The target is a TrmB N-terminal domain-containing transcription regulator from a Candidatus Pacearchaeota archaeon, and the sequence studied may be only one domain of the protein. The binder is a 122-residue nanobody, numbered sequentially along its chain, like the target, rather than by an antibody scheme. All structures and binding outcomes described here are predictions, with no measured affinities behind them.

The target sequence is: MAIKMEVVNQMEDEKVFEIVKSSGNTGRTITEIVSMSRLPRSVVRILLARLEGAEKVGFRKIGMAKIYSAEVQ

The starting nanobody is: QVQLQESGGGLVQAGGSLRLSCAVSGSISRIDYMDWYRQAPGKQRELVASLTDEGYTVYADSVKGRFTITRDNAKNTVYLQMNSLKPEDTAVYYCHAEVLLAGGSGEFGEYWGQGTQVTVSS

In silico complex, binder last:
Amino acid sequence: MAIKMEVVNQMEDEKVFEIVKSSGNTGRTITEIVSMSRLPRSVVRILLARLEGAEKVGFRKIGMAKIYSAEVQ
Amino acid sequence: QVQLQESGGGLVQAGGSLRLSCAVSGSISRIDYMDWYRQAPGKQRELVASLTDEGYTVYADSVKGRFTITRDNAKNTVYLQMNSLKPEDTAVYYCHAEVLLAGGSGEFGEYWGQGTQVTVSS
Repeated sequence: MAIKMEVVNQMEDEKVFEIVKSSGNTGRTITEIVSMSRLPRSVVRILLARLEGAEKVGFRKIGMAKIYSAEVQ
Repeated sequence: QVQLQESGGGLVQAGGSLRLSCAVSGSISRIDYMDWYRQAPGKQRELVASLTDEGYTVYADSVKGRFTITRDNAKNTVYLQMNSLKPEDTAVYYCHAEVLLAGGSGEFGEYWGQGTQVTVSS
């Protein structure tokens, strides 16, 4: 399925960011973010990559899994 | 079962270029995302570039216009072309993929490569 740039916009970034931020230091997996946002997994992955590239979220690695959390300023 | 193998790292002068490769092998149904990350000593691993199955790309602000991610679906391989390299690009570069596992369960797996060193001298 093709994902258009305009559909993956700033409002969706903010929704995903708030979901990650709400976990504090505990963090969230992509599966949790997908469930909580009710967005398609492919969209969530793109939004997380954009947030990572902008240094708004980071992750810690537990085994093979990425656990996302909001970056501290 | 699923393995990622990076290659193409090395020592290069500032302003130079390198091309990294990451090949995915194992029992997979499809590759959803392939990414490059990097980690400099004492820093956390950070996203460099991401590429979806559908061709959508994301780049870290620090590499935009200099790095290009592409994939060859026939070879299950992702590439990172790195141009105009700077000393601050020095890091271990890791391939990361999210794949739909074979076997029909609908299960996704995340996998990381072992890393390849890129060193940019001034």

The site centres on a target helix bearing R41, S42, R45, I46, A49, R50 and E52. It is flanked by the target's N-terminal segment and by the strands and loop that carry F59, K61, M64 and K66. The starting nanobody meets this surface with all three CDRs and with framework residues Y37, R45, L47 and W112. Each step mutates the best design so far and is compared with it.

Probably, S50->P leaves the nanobody binding less tightly, as modelled. The serine, in CDR2, only grazes target A49, yet with proline no reliable bound arrangement emerges. So faint a contact explains little, although proline's rigid ring and missing backbone hydrogen may disturb the local fold. Serine stays.

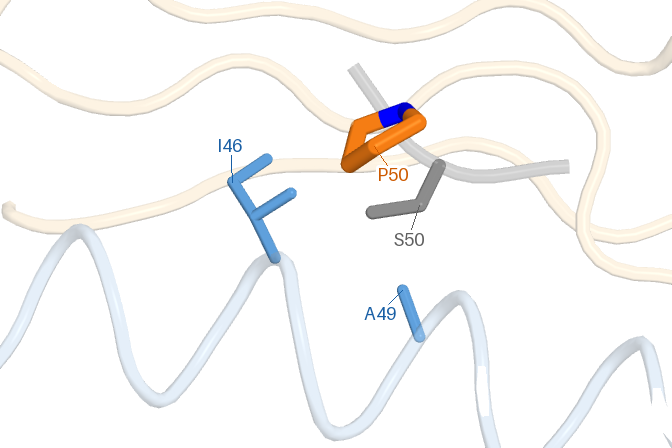
Binder mutation S50->P beside target I46 and A49, with the old side chain gray, the new one orange and target residues blue, as in all the close-ups. In every panel, a dashed line is a polar contact in that particular model; the description keeps to bonds found in a majority of the models.

The predicted effect of Y56->R is weaker binding. This CDR2 tyrosine lies against target M5, I46 and R50 and hydrogen-bonds to R50, whereas the arginine variant cannot be placed with confidence. A flexible cation is presumably a poor substitute for a ring on a largely nonpolar patch bordered by another arginine. The starting design is retained.

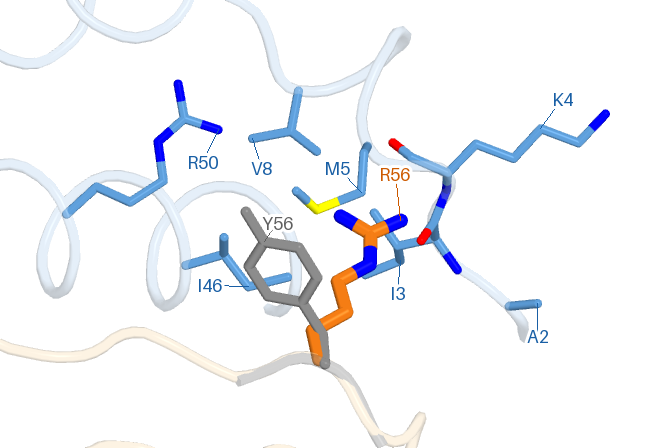
Y56->R laid onto the earlier design's pose, near target M5, I46, R50 and their neighbours.

The paired mutations R30->S/E98->D give a binder that is predicted to be much tighter. Binder position 30, in CDR1, has no lasting contact with the target before or after. In CDR3, the glutamate forms salt bridges with target R41 and R45, while the shorter aspartate keeps only the bridge to R41. Elsewhere, binder Y33 comes to rest on target I30, binder D35 pairs with target K66, and binder S50 hydrogen-bonds to target R45. The shorter acid may let the surfaces settle together, and losing an arginine may ease the approach to a basic site, but neither mutation can be credited separately. Both are carried forward.

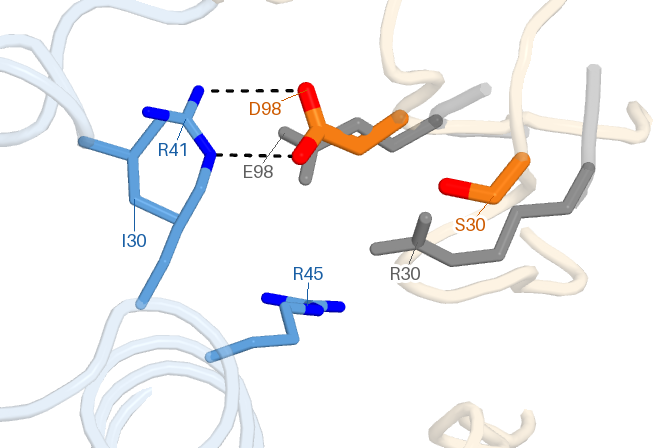
R30->S/E98->D, shown with target I30, R41 and R45.

The S50->N change is predicted to hurt binding badly. The serine now forms a hydrogen bond with target R45, and asparagine could in principle bond there too, but the variant has no dependable binding mode. Polarity alone seems insufficient, perhaps because the amide needs more room than the hydroxyl. The mutation is discarded.

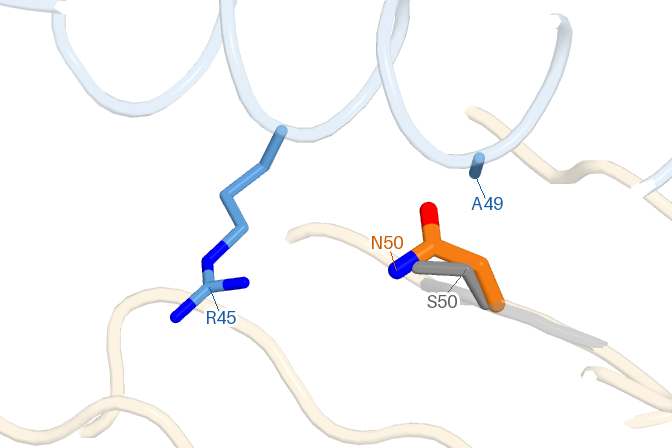
S50->N beside target R45 and A49.

Given S50->E, binding is expected to be greatly diminished. An acid might seem a natural partner for target R45, yet trading the serine's hydrogen bond for a possible salt bridge leaves the complex poorly defined. Glutamate may simply be too long to take advantage of the charge, and it is not adopted.

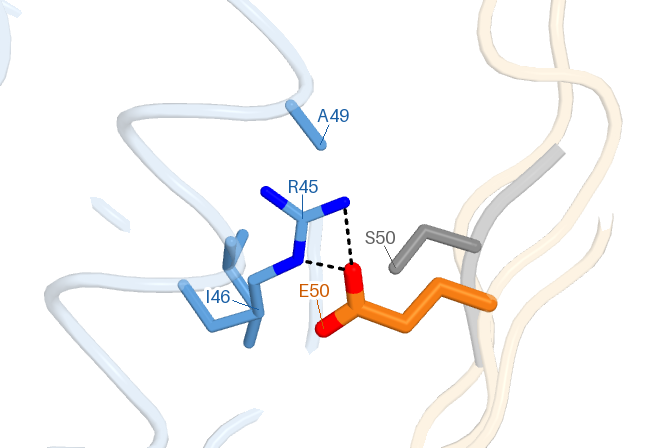
S50->E beside target R45, I46 and A49.

Probably, S50->N/H96->R makes the modelled nanobody bind far less tightly. The mutations replace the serine bonded to target R45 and a CDR3 histidine lying against target K66, and no convincing complex results. Arginine next to that lysine could be repulsive, but S50->N alone already carries a large predicted loss. This step therefore shows only that H96->R does not rescue it, and neither mutation is kept.

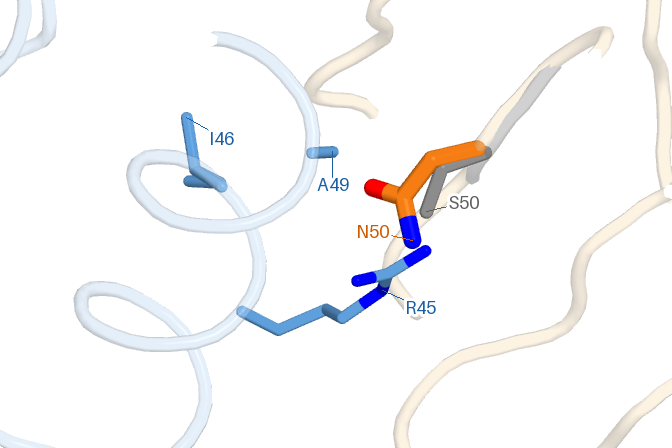
The S50->N mutation of this pair, laid onto the earlier design's pose near target R45, I46 and A49.

The computed effect of Y33->E/E54->S is much weaker binding. In the best design so far, Y33 of CDR1 rests on target I30 and R45, and E54 of CDR2 hydrogen-bonds to target S42. The double mutant has no well-determined position on the target. Glutamate lacks the ring's broad face, and serine may be too short to reach target S42, but their contributions cannot be separated. Both original residues remain.

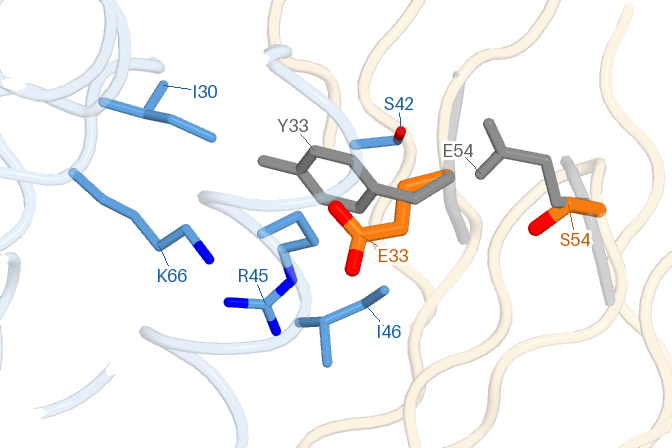
Y33->E/E54->S laid onto the earlier design's pose, with target I30, S42, R45, I46 and K66.

With S50->H, the binder is predicted to be much looser than the best design so far. An imidazole ring replaces the hydroxyl bonded to target R45, and the prediction no longer settles on a pose. Histidine can form hydrogen bonds, so its bulk is again the more plausible difficulty. It is set aside.

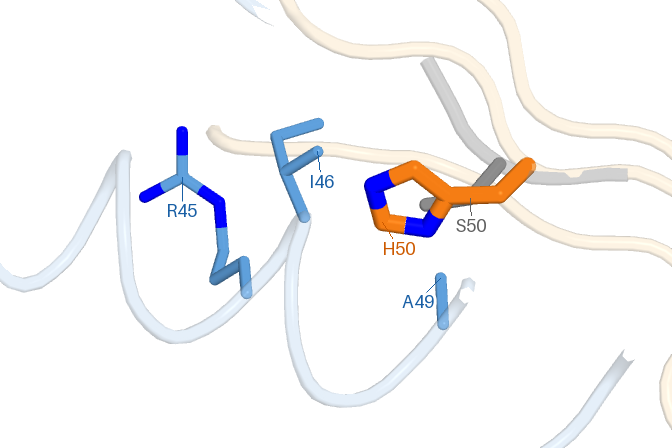
S50->H beside target R45, I46 and A49.

The S50->F/Y56->R change is expected to hurt binding severely. It removes both the serine's bond to target R45 and the tyrosine's packing on target I46, leaving no trustworthy arrangement of the two chains. Phenylalanine may crowd position 50, but Y56->R is already unfavourable in the starting design, so the loss cannot be assigned to either alone. The pair is dropped.

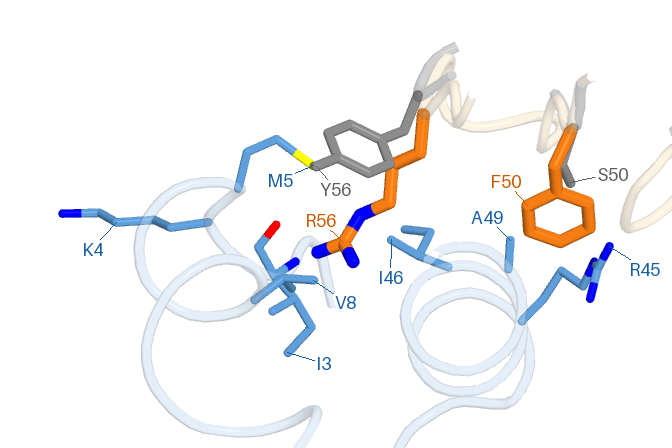
S50->F/Y56->R laid onto the earlier design's pose, near target M5, V8, R45, I46, A49 and their neighbours.

Given Y33->F, binding is expected to be diminished. The complex remains well defined, but the ring, which lay on target I30 and R45, now lies on R45 and I46. Only the hydroxyl has been removed, which suggests that it helps to seat the ring toward I30, although no specific hydrogen bond accounts for this. Tyrosine is kept.

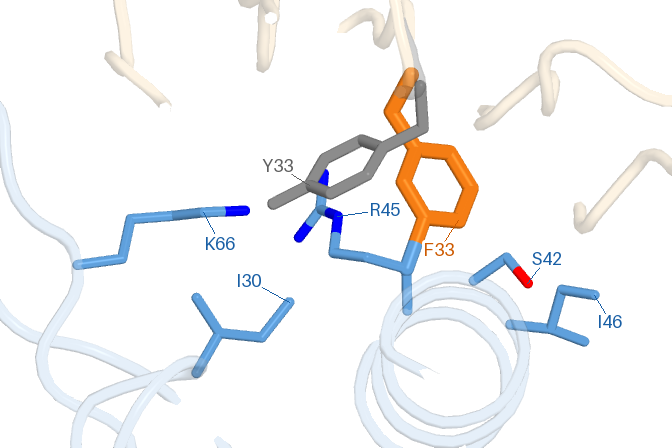
Y33->F among target I30, S42, R45, I46 and K66.

Probably, Y111->L leaves the nanobody binding much less tightly, as modelled. This CDR3 tyrosine only brushes target M64, and leucine makes no persistent contact at all. The salt bridge between binder D35 and target K66 also disappears. The direct contact seems too slight to explain the loss, so the ring may instead support a CDR3 shape on which other interactions depend. The mutation is not retained.

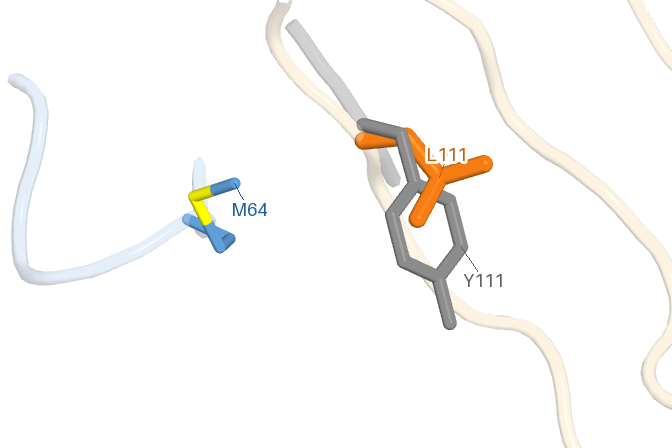
Y111->L beside target M64.

Made alone in the design carrying S30 and D98, Y56->R has the predicted effect of much weaker binding. The tyrosine's packing on target I46 gives way to an uncertain pose. Arginine thus fares poorly in both backgrounds, consistent with a patch that prefers a nonpolar surface to a positive charge. The best design so far is unchanged.

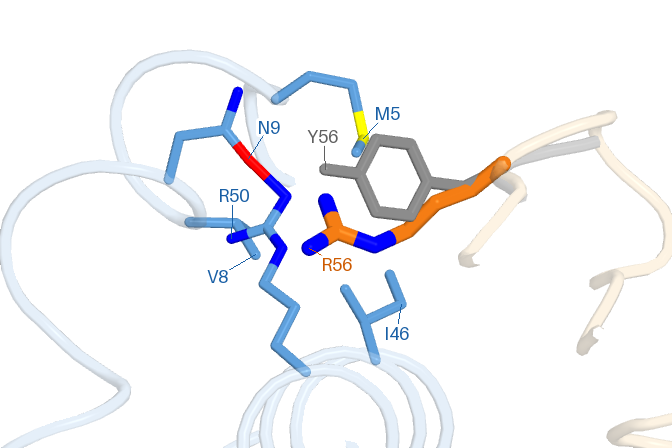
Y56->R laid onto the earlier design's pose, with target M5, V8, N9, I46 and R50.

Introducing S50->Q gives a binder that is computed to be far looser. Glutamine offers a longer, neutral hydrogen-bonding group in place of the serine that meets target R45, but the variant finds no reliable fit. Every replacement tried here is larger than serine, and their shared decline across different chemistries points to a shortage of space. Serine again stays.

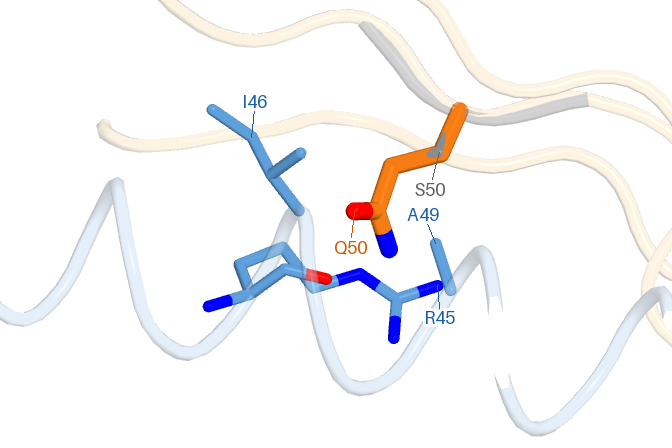
S50->Q laid onto the earlier design's pose, near target R45, I46 and A49.

The E110->M change is predicted to hurt binding greatly. This CDR3 glutamate makes only glancing contact with target I30, M64, A65 and K66, yet with methionine the binding mode becomes uncertain. Those contacts do not explain the size of the effect, though the negative charge may matter on so basic a surface even without a steady salt bridge. Glutamate is retained.

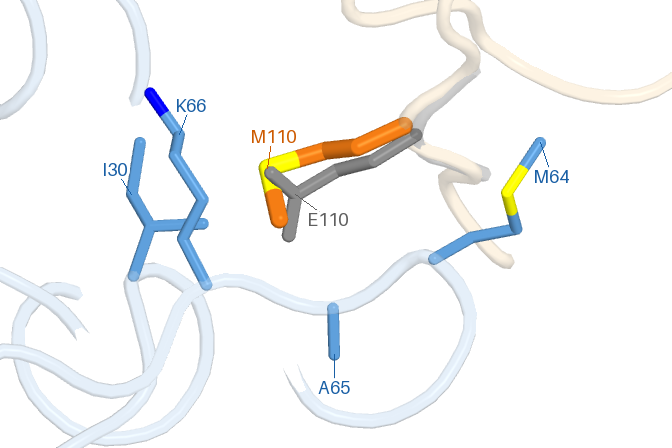
E110->M laid onto the earlier design's pose, with target I30, M64, A65 and K66.

Given D35->E/D98->Y, binding is expected to be sharply diminished. Binder D35, in CDR1, forms salt bridges with target R45 and K66, and binder D98 forms one with target R41. The double mutant yields no credible pose. One mutation lengthens an acid that is already well placed, and the other replaces a charge with a bulky ring, so either or both could be responsible. The aspartates remain.

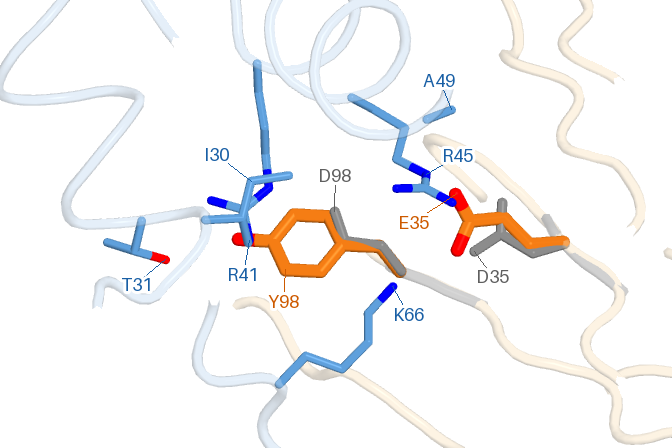
D35->E/D98->Y laid onto the earlier design's pose, near target R41, R45, K66 and their neighbours.

Probably, Y56->W leaves the modelled nanobody binding much more tightly. Where tyrosine rests on target I46, tryptophan spreads across target I3, K4, M5, V8, S42, V43 and I46. Framework R45 of the binder also gains a hydrogen bond to the backbone of target F59. The larger ring appears to fill a mostly hydrophobic hollow between the target's N-terminal segment and the central helix, a reading that also fits the poor showing of arginine. W56 joins the best design so far.

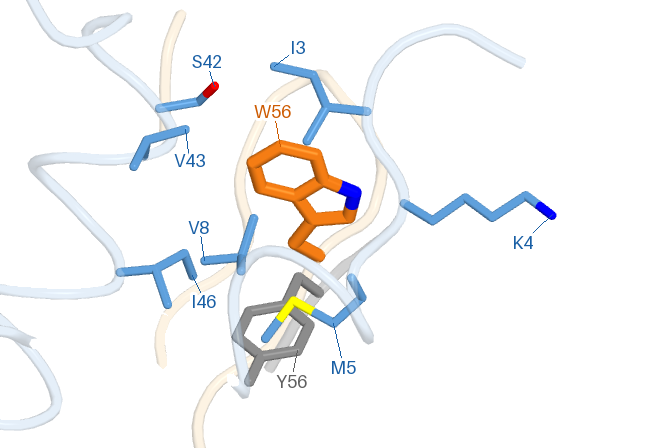
Y56->W among target I3, K4, M5, V8, S42, V43 and I46.

The expected effect of Y33->A is much weaker binding. Cutting the side chain back to a methyl group removes the ring that covers target I30 and R45, and the complex can no longer be modelled with confidence. Together with the milder loss predicted for phenylalanine, this suggests that the ring provides much of the support and the hydroxyl refines it. Tyrosine stays.

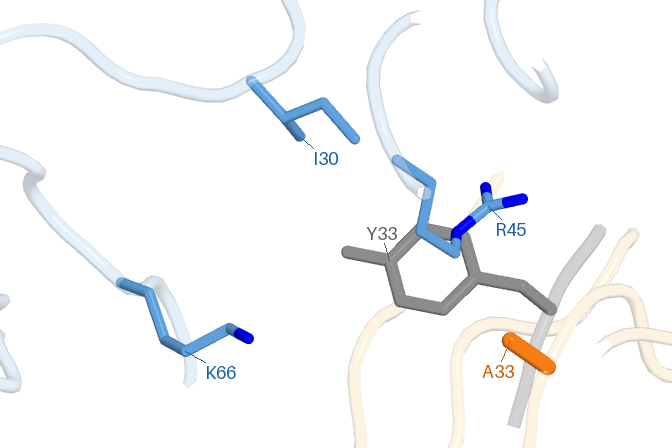
Y33->A beside target I30, R45 and K66.

With V58->F, the binder is predicted to be tighter than the best design so far. This CDR2 valine touches target I46 and A49, whereas phenylalanine lies along A49 and R50, where its flat face plausibly suits the arginine side chain. Binder L47 gains contact with target E52, binder T52 with target R45, and binder E110 forms a salt bridge with target R41. Binder W112 gives up both its packing on target M64 and its hydrogen bond to that residue's backbone, a cost the gains apparently outweigh. The mutation is kept.

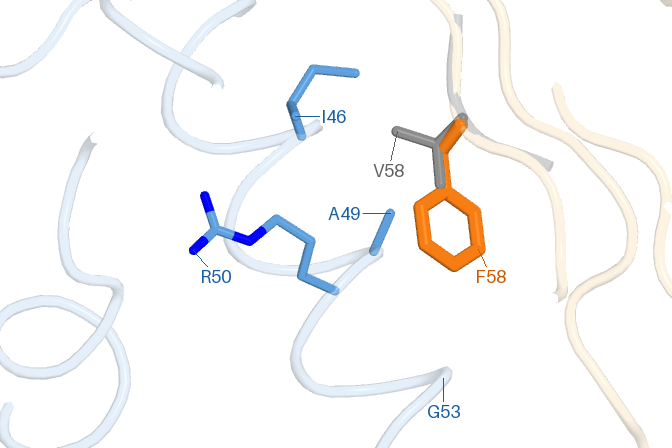
V58->F beside target I46, A49, R50 and G53.

The best design overall carries R30->S/Y56->W/V58->F/E98->D. Its interface is modelled with confidence, and it is predicted to bind far more tightly than the starting nanobody.

Its sequence is: QVQLQESGGGLVQAGGSLRLSCAVSGSISSIDYMDWYRQAPGKQRELVASLTDEGWTFYADSVKGRFTITRDNAKNTVYLQMNSLKPEDTAVYYCHADVLLAGGSGEFGEYWGQGTQVTVSS

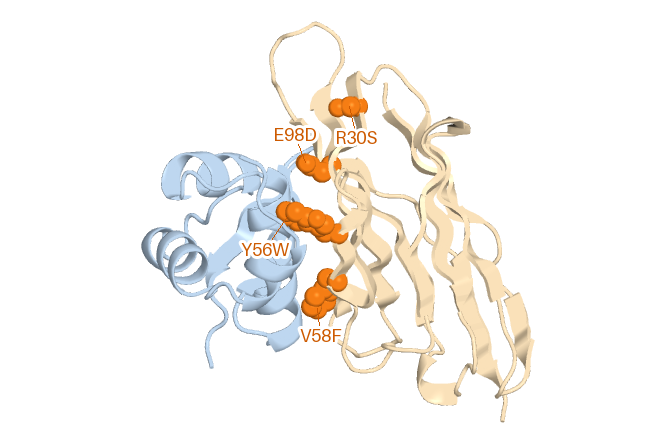
The whole final complex, with the target pale blue, the binder pale orange and the side chains that differ from the start as orange spheres.

The predictions favour a binder that meets this target's basic centre with acids and its flanks with aromatic rings. Binder D35 pairs with target R45 and K66, while binder D32, D98 and E110 gather around target R41. Tryptophan is preferred at binder position 56, against the hydrophobic patch around target M5, V8, V43 and I46, with phenylalanine at 58 over target A49 and R50 and tyrosine at 33 over target I30 and R45. Binder position 50 favours a small serine that hydrogen-bonds to target R45. Framework Y37, R45, L47 and W112 complete the interface around target E52, F59 and K66, although their importance is untested by mutation.

The same predictions argue against enlarging binder position 50, placing arginine at 56, or removing the ring or hydroxyl at 33. They also favour leaving binder E110 and Y111 intact, since replacing either carries a large predicted cost even when its direct contacts look slight.